Client: The target is a fungal integrase zinc-binding domain-containing protein.

Target sequence: MQAAAGGIFPSALTFDTMVRDYLNNLSPKKREKALLSQYMYDNVMAVLHDPNCTSIGTAQFRFWAKKMFSLTSFGEETVIVHDGKPVAVKEQIYEVLTHCHAQASHGGRDKTSAQVRRYYSWIPKEIIARYVRDCPFCQNRRTSNSSNTRMSSSQAFFK

Starting minibinder: QSPTFDQLSEEDKQRLPIAMWKAVKAKSPEERQAIVEEYLEILREAGLSDEAVAQTRRVWEEVSR

This is the structural model for those sequences.
Amino acid sequence: MQAAAGGIFPSALTFDTMVRDYLNNLSPKKREKALLSQYMYDNVMAVLHDPNCTSIGTAQFRFWAKKMFSLTSFGEETVIVHDGKPVAVKEQIYEVLTHCHAQASHGGRDKTSAQVRRYYSWIPKEIIARYVRDCPFCQNRRTSNSSNTRMSSSQAFFK
Amino acid sequence: QSPTFDQLSEEDKQRLPIAMWKAVKAKSPEERQAIVEEYLEILREAGLSDEAVAQTRRVWEEVSR
Repeated sequence: MQAAAGGIFPSALTFDTMVRDYLNNLSPKKREKALLSQYMYDNVMAVLHDPNCTSIGTAQFRFWAKKMFSLTSFGEETVIVHDGKPVAVKEQIYEVLTHCHAQASHGGRDKTSAQVRRYYSWIPKEIIARYVRDCPFCQNRRTSNSSNTRMSSSQAFFK
Repeated sequence: QSPTFDQLSEEDKQRLPIAMWKAVKAKSPEERQAIVEEYLEILREAGLSDEAVAQTRRVWEEVSR
């Protein structure tokens, strides 16, 4: 509860709390695959590098990994892609959303999601919506529409 | 009239995600910082203003705390 909440973006702690809440409201089956942990990313990578391997995960996991993902060259790196974009791992989602929300000039869910979709896949729209909901700048703007509080142009990043 | 992130070339739009991915995966603060500078240089080469570049650096600093 002592997380810093006065910045122009959600704190990492606020974001982590929101992600836990999102995941806890999913069915157990969906929860496991909703976000791709670094650990799961590494296992998918291993399966895709050796599709005939039977030692990684269950047969169901390997089938799912091969169905949903592929490997591609991304600069000098081999990365996992879904829908033609690199997948974001759970551990990097906060950084990705903070950059994309800034690029959208604190835009709403749809504008922020458009920036995310240029660069990444495997970030649920609900996580994006909740990020925007919890953004202090966006919260203050909502209250400012009914009050005298103002945000200067120098504080409105990318405006 | 500086371009915005939406107006980046397709080549630059591909370079930025690569740099971000590399920075997030970096093994040391020194390696991460070098990649962040590469990210910022892509923006400069694309013609974004010094102010936009400086604000982007601040975002990188914010997410690194």

Consultant: All structures and binding effects here are computed, and only experiments could confirm them.

Client: The first mutant is Y39D, in the binder's second helix, where the tyrosine hydrogen-bonds to target Q103. What happens?

Consultant: Predicted binding is improved, and this becomes the reference. D39 makes no lasting contact, but the binder repositions, bringing its Q14, L16 and P17 against target F74, H99 and P86, respectively. Removing the bulky ring may let the first helix settle more favorably.

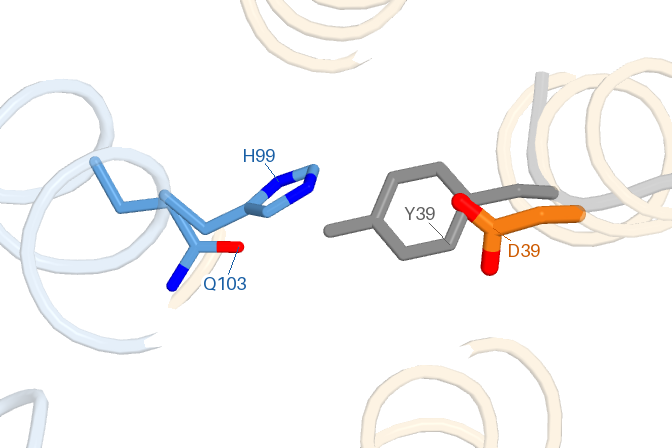
Y39D is shown near target H99 and Q103, with the old side chain gray, the new one orange and target residues blue. Throughout, dashed lines are the polar contacts of just the one model drawn; only those that persist from model to model count as bonds in the text.

Client: What about P17S in the first helix? The proline rests against target P86, Y119 and Y120.

Consultant: Predicted affinity falls sharply. Serine keeps Y119 and hydrogen-bonds to the target's R118 backbone, but the binder moves, and its F5 and D6 lose target Q103 and Q115. A polar hydroxyl may be a poor match for this ring-lined patch.

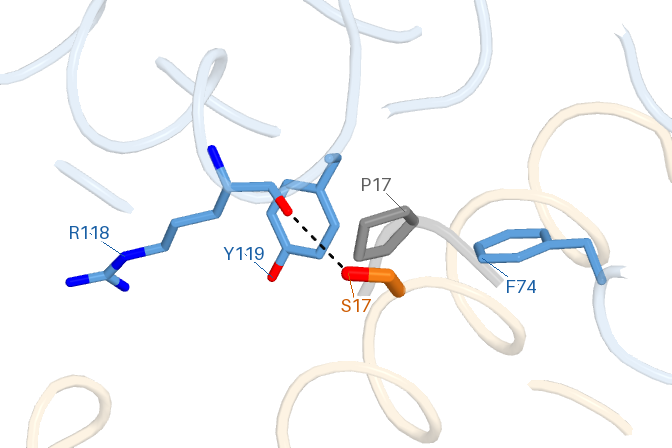
P17S is shown near target F74, R118 and Y119, with the old binder overlaid on the new pose.

Client: Next door, binder L16 touches target H99 and Y119. How does L16M fare?

Consultant: Predicted binding is reduced. Methionine reaches the same partners, but binder P17 loses target P86, and binder M20 loses its backbone hydrogen bond to target Q92. Branched leucine may seat the helix better than the longer, more flexible methionine.

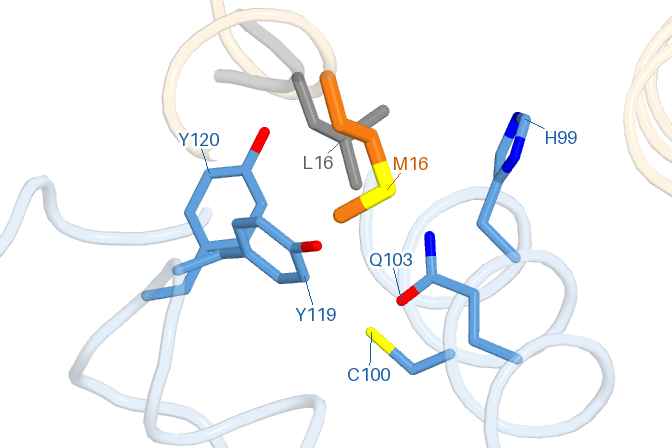
L16M is shown among target H99, C100, Q103, Y119 and Y120.

Client: R65D changes the binder's last residue, which has no persistent contact with the target. Does it matter?

Consultant: By the model, this mutant is much less likely to bind. Aspartate makes no lasting contact either, and the bond from binder M20 to target Q92 disappears. The contacts don't explain so large a drop, though negative charge at a helix's C-terminal end can be destabilizing.

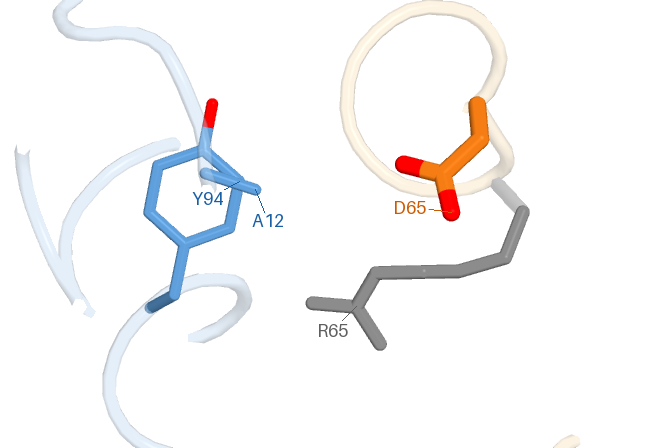
R65D is shown with target A12 and Y94.

Client: In the binder's opening loop, F5 lies against target Q103. What does F5N do?

Consultant: Predicted binding is greatly reduced. Asparagine makes a backbone hydrogen bond to target R118, but the Q103 contact goes, and binder D6 loses its bond to target Q115. The large ring probably holds this loop in place as a small polar group cannot.

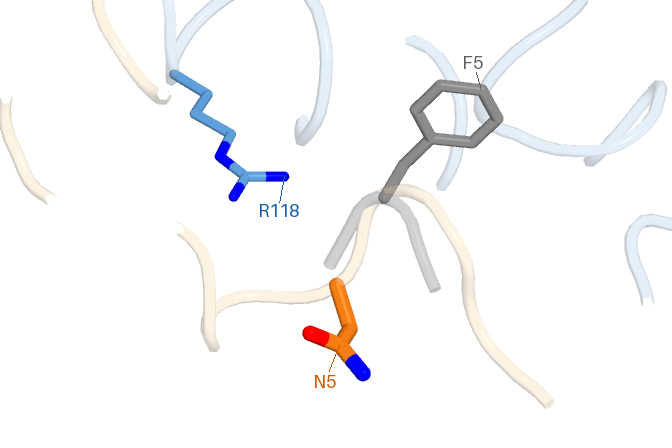
F5N is shown beside target R118, with the old binder overlaid on the new pose.

Client: Now take K13I, P17A and M20L together, along the first helix. K13 sits against the like-charged target R118, and P17 touches target P86, Y119 and Y120. M20 meets target E95, V96 and Y120, with its backbone bonded to Q92.

Consultant: Predicted affinity rises, and all three carry forward. I13 lies against target R118 and Y119, A17 touches both tyrosines and bonds through its backbone to Y120, and L20 adds H99. Binder E10 also gains a salt bridge to target K85. Relieving charge repulsion and replacing a proline with helix-friendly alanine could both help, but no substitution can be credited alone.

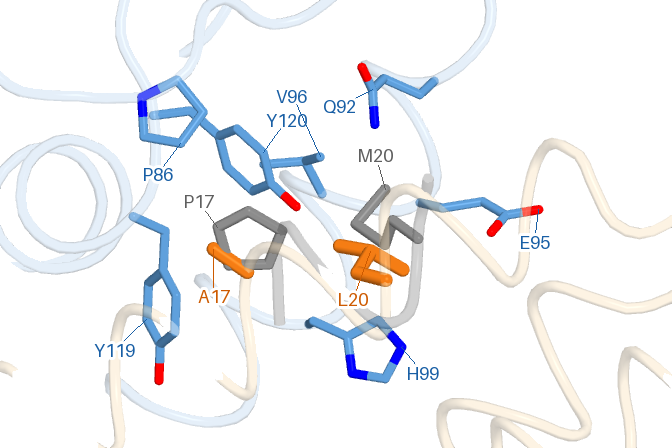
M20L and P17A are shown with target P86, Q92, E95, V96, H99, Y119 and Y120.

Client: Binder W21 only grazes target Y41, E77, Q92 and Y120. What comes of W21R?

Consultant: Predicted binding is improved, making this the new reference. Arginine hydrogen-bonds to target Y41, Q92 and the V87 backbone, and lies along V89. Some neighboring nonpolar contacts are lost, but the site seems to suit a long hydrogen-bond donor better than a loosely fitting ring.

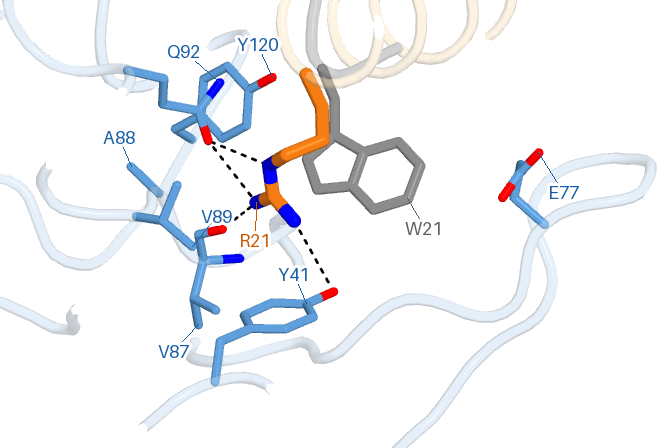
W21R is shown among target Y41, E77, V87, A88, V89, Q92 and Y120.

Client: And T56N, in the third helix, where threonine just brushes target H99?

Consultant: Predicted binding is unchanged, so the reference keeps threonine. Asparagine does hydrogen-bond to H99, but that bond may merely repay the cost of displacing water.

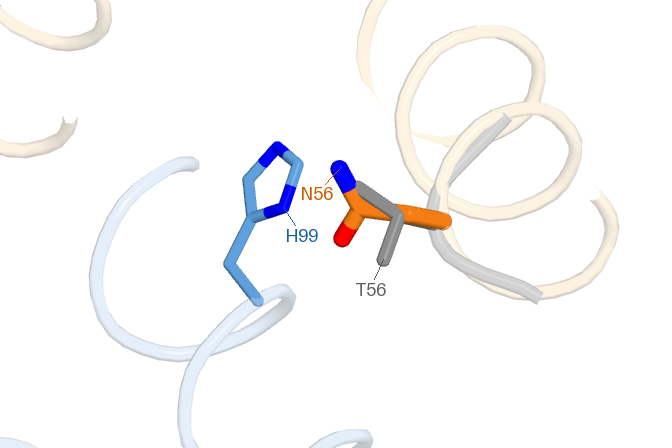
T56N is shown beside target H99.

Client: Binder I18 leans on F74 and E77 in the target's strands. How about I18L?

Consultant: Predicted affinity holds level, and isoleucine stays. Leucine keeps E77 and loses F74, while binder L20 regains target Y120. These small exchanges between similar side chains may cancel out.

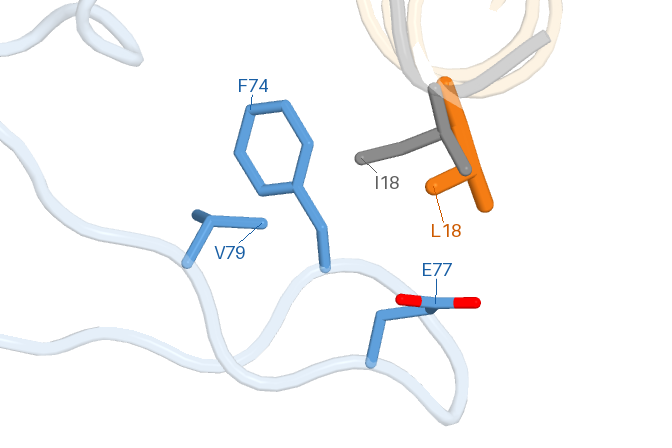
I18L is shown with target F74, E77 and V79.

Client: Another mutant combines S2T, E10Q and K25E. S2 has no regular partner, E10 pairs with target K85, and K25 skims target Q38.

Consultant: It is about as likely to bind, by the model, and none is kept. T2 and Q10 make no lasting contacts. E25 hydrogen-bonds to Q38 but approaches the negatively charged target D42, so gains and losses may balance.

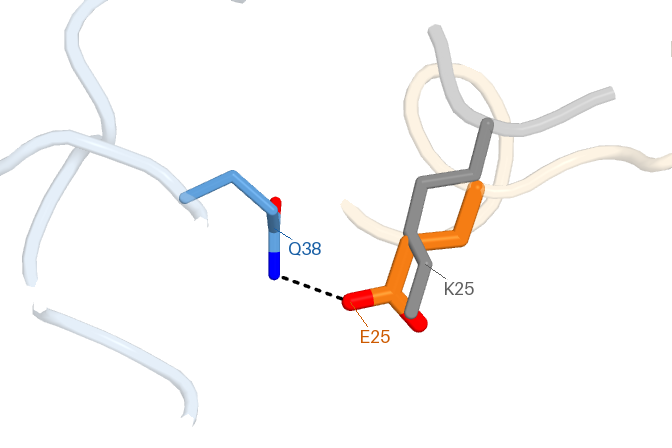
K25E is shown beside target Q38.

Client: In the third helix, V59 nestles against target F9, T98 and H99. What is predicted for V59M?

Consultant: Predicted affinity falls steeply. Methionine touches the same residues, while binder I18 loses target E77 and binder R21 loses target V89. The space probably fits compact valine, with a longer side chain disturbing how the other helices sit.

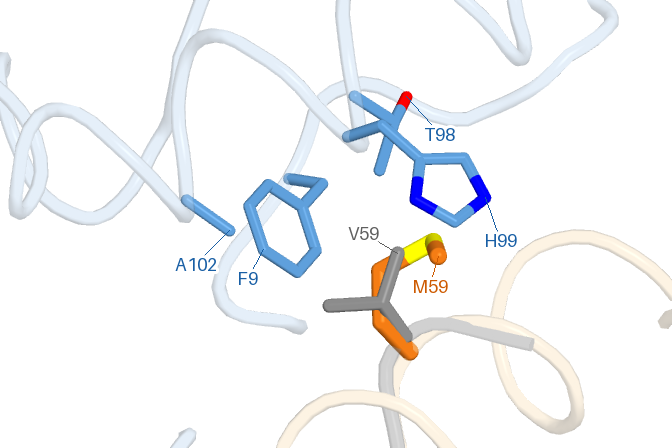
V59M is shown among target F9, T98, H99 and A102.

Client: Consider I18E, L20F and R21F together. I18 touches target F74 and E77, L20 touches target H99, and R21 bonds to target Y41, Q92 and V87.

Consultant: Predicted binding is reduced. E18 bonds to the target's G75 backbone, F20 spreads over target E95, V96, H99 and Y120, and F21 meets target F74, P86 and Y120. The arginine's hydrogen bonds vanish, as does binder A17's hold on Y120. Losing those is a plausible cause, though the substitutions can't be separated.

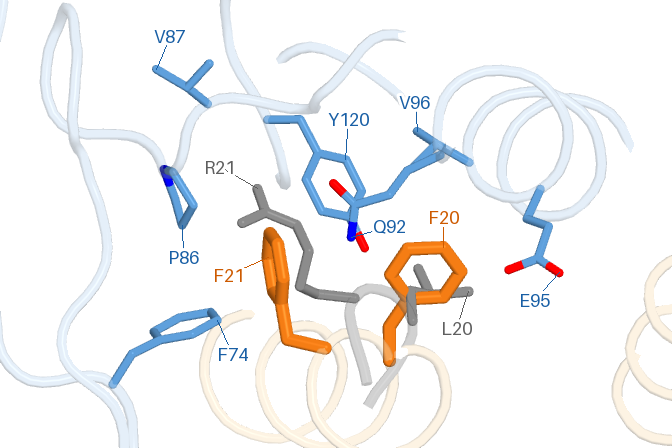
R21F and L20F are shown with target F74, P86, V87, Q92, E95, V96 and Y120.

Client: What about L20H, E62D and V63E? L20 touches target H99, E62 rests on target F9, and V63 sits against target Y94, E95 and T98.

Consultant: The model makes this mutant less likely to bind. H20 keeps H99, but the shorter D62 hardly reaches F9, and E63 loses the valine's contacts. Putting an acid beside target E95 may contribute, although any of the three could share responsibility.

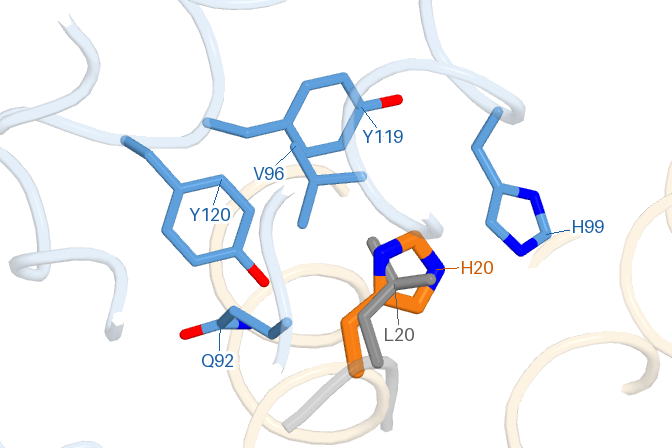
L20H is shown among target Q92, V96, H99, Y119 and Y120.

Client: E10K reverses the charge of the binder residue that forms a salt bridge with target K85. What follows?

Consultant: Predicted binding is essentially unchanged, and E10 stays. Lysine finds no stable partner, which suggests the bridge contributes little.

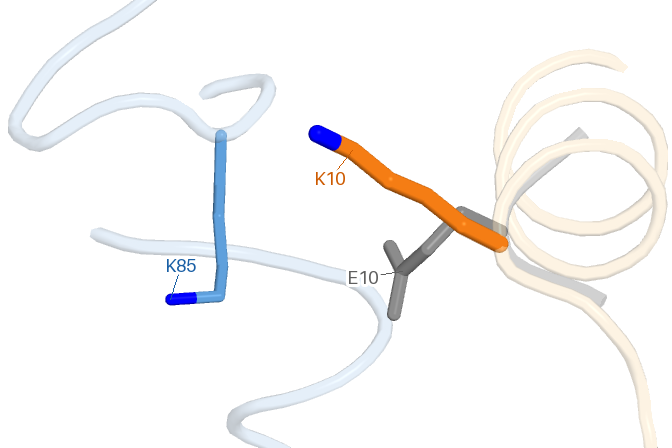
E10K is shown near target K85.

Client: And E10D, which shortens that same partner of target K85 while keeping its charge?

Consultant: Predicted affinity is about the same, so the reference stands. Aspartate loses the bridge too. Along with the lysine and glutamine variants, this points to a tolerant position.

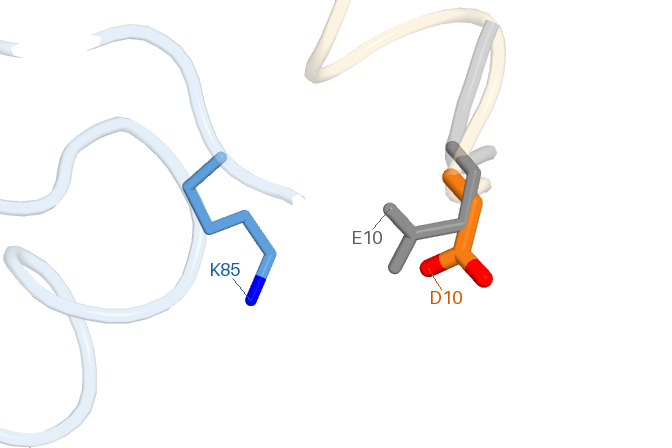
E10D is shown near target K85.

Client: Binder K22, in the first helix, makes only glancing contact with target E77. Does K22R alter anything?

Consultant: Predicted binding is unchanged, and lysine remains. Arginine reaches E77 just as lightly, so it probably offers nothing beyond the charge already there.

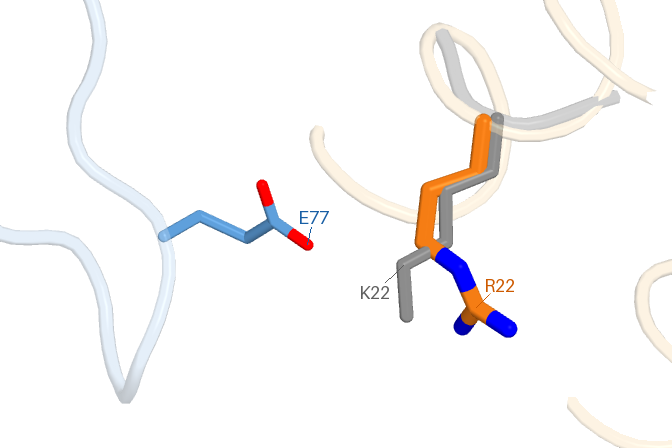
K22R is shown near target E77.

Client: In the opening loop, binder D6 forms a salt bridge with target R118. How does D6E do?

Consultant: Predicted affinity hardly moves, and the substitution is not kept. E6 hydrogen-bonds to R118 through the backbone, while binder E10 takes up a salt bridge with that arginine. One acid may simply stand in for another.

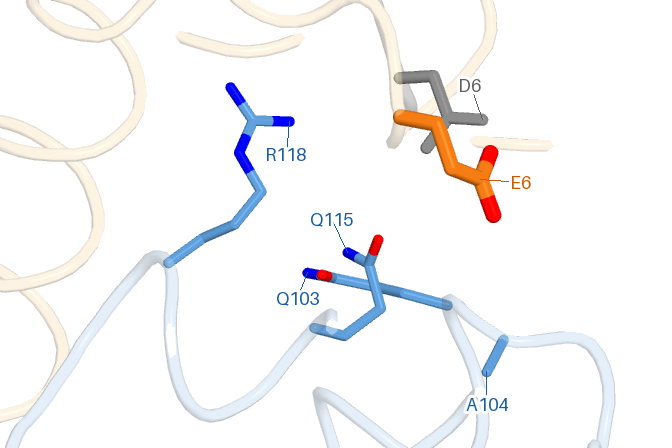
D6E is shown with target Q103, A104, Q115 and R118.

Client: Which design comes out best overall?

Consultant: The one carrying Y39D, K13I, P17A, M20L and W21R. Its predicted binding is greatly improved over the start, and the modelled interface is confident.

Final sequence: QSPTFDQLSEEDIQRLAIALRKAVKAKSPEERQAIVEEDLEILREAGLSDEAVAQTRRVWEEVSR

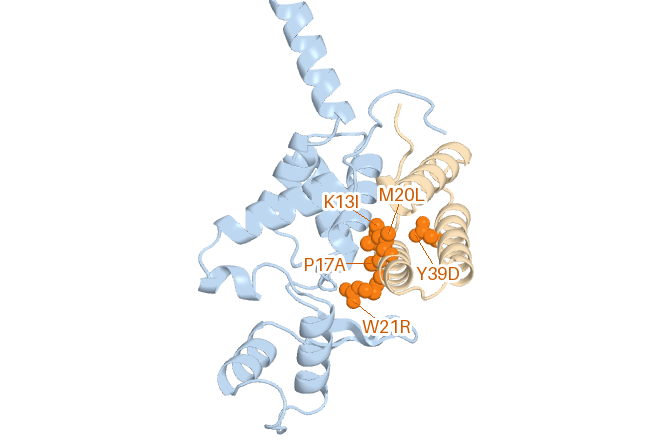
The final complex is shown with the target pale blue, the binder pale orange and the side chains that differ from the start as orange spheres.

Client: So what does this target want from a binder?

Consultant: The predictions favor nonpolar side chains of the right size against the target's H99 helix and its Y119 and Y120 patch. On the binder, that means phenylalanine at 5, leucine at 16 and compact valine at 59. Isoleucine at 13, alanine at 17 and leucine at 20 are supported as a group, and valine at 63 seems worth keeping. At 21 they favor arginine, donating hydrogen bonds to target Y41, Q92 and the V87 backbone. At 39, aspartate is preferred to tyrosine despite making no lasting contact.

They disfavor asparagine at 5, serine at 17, methionine at 16 or 59, and aspartate at 65. Position 10 is forgiving, and conservative swaps at 6, 18 and 22 make little difference. An added hydrogen bond, as at 56, does not by itself raise predicted affinity.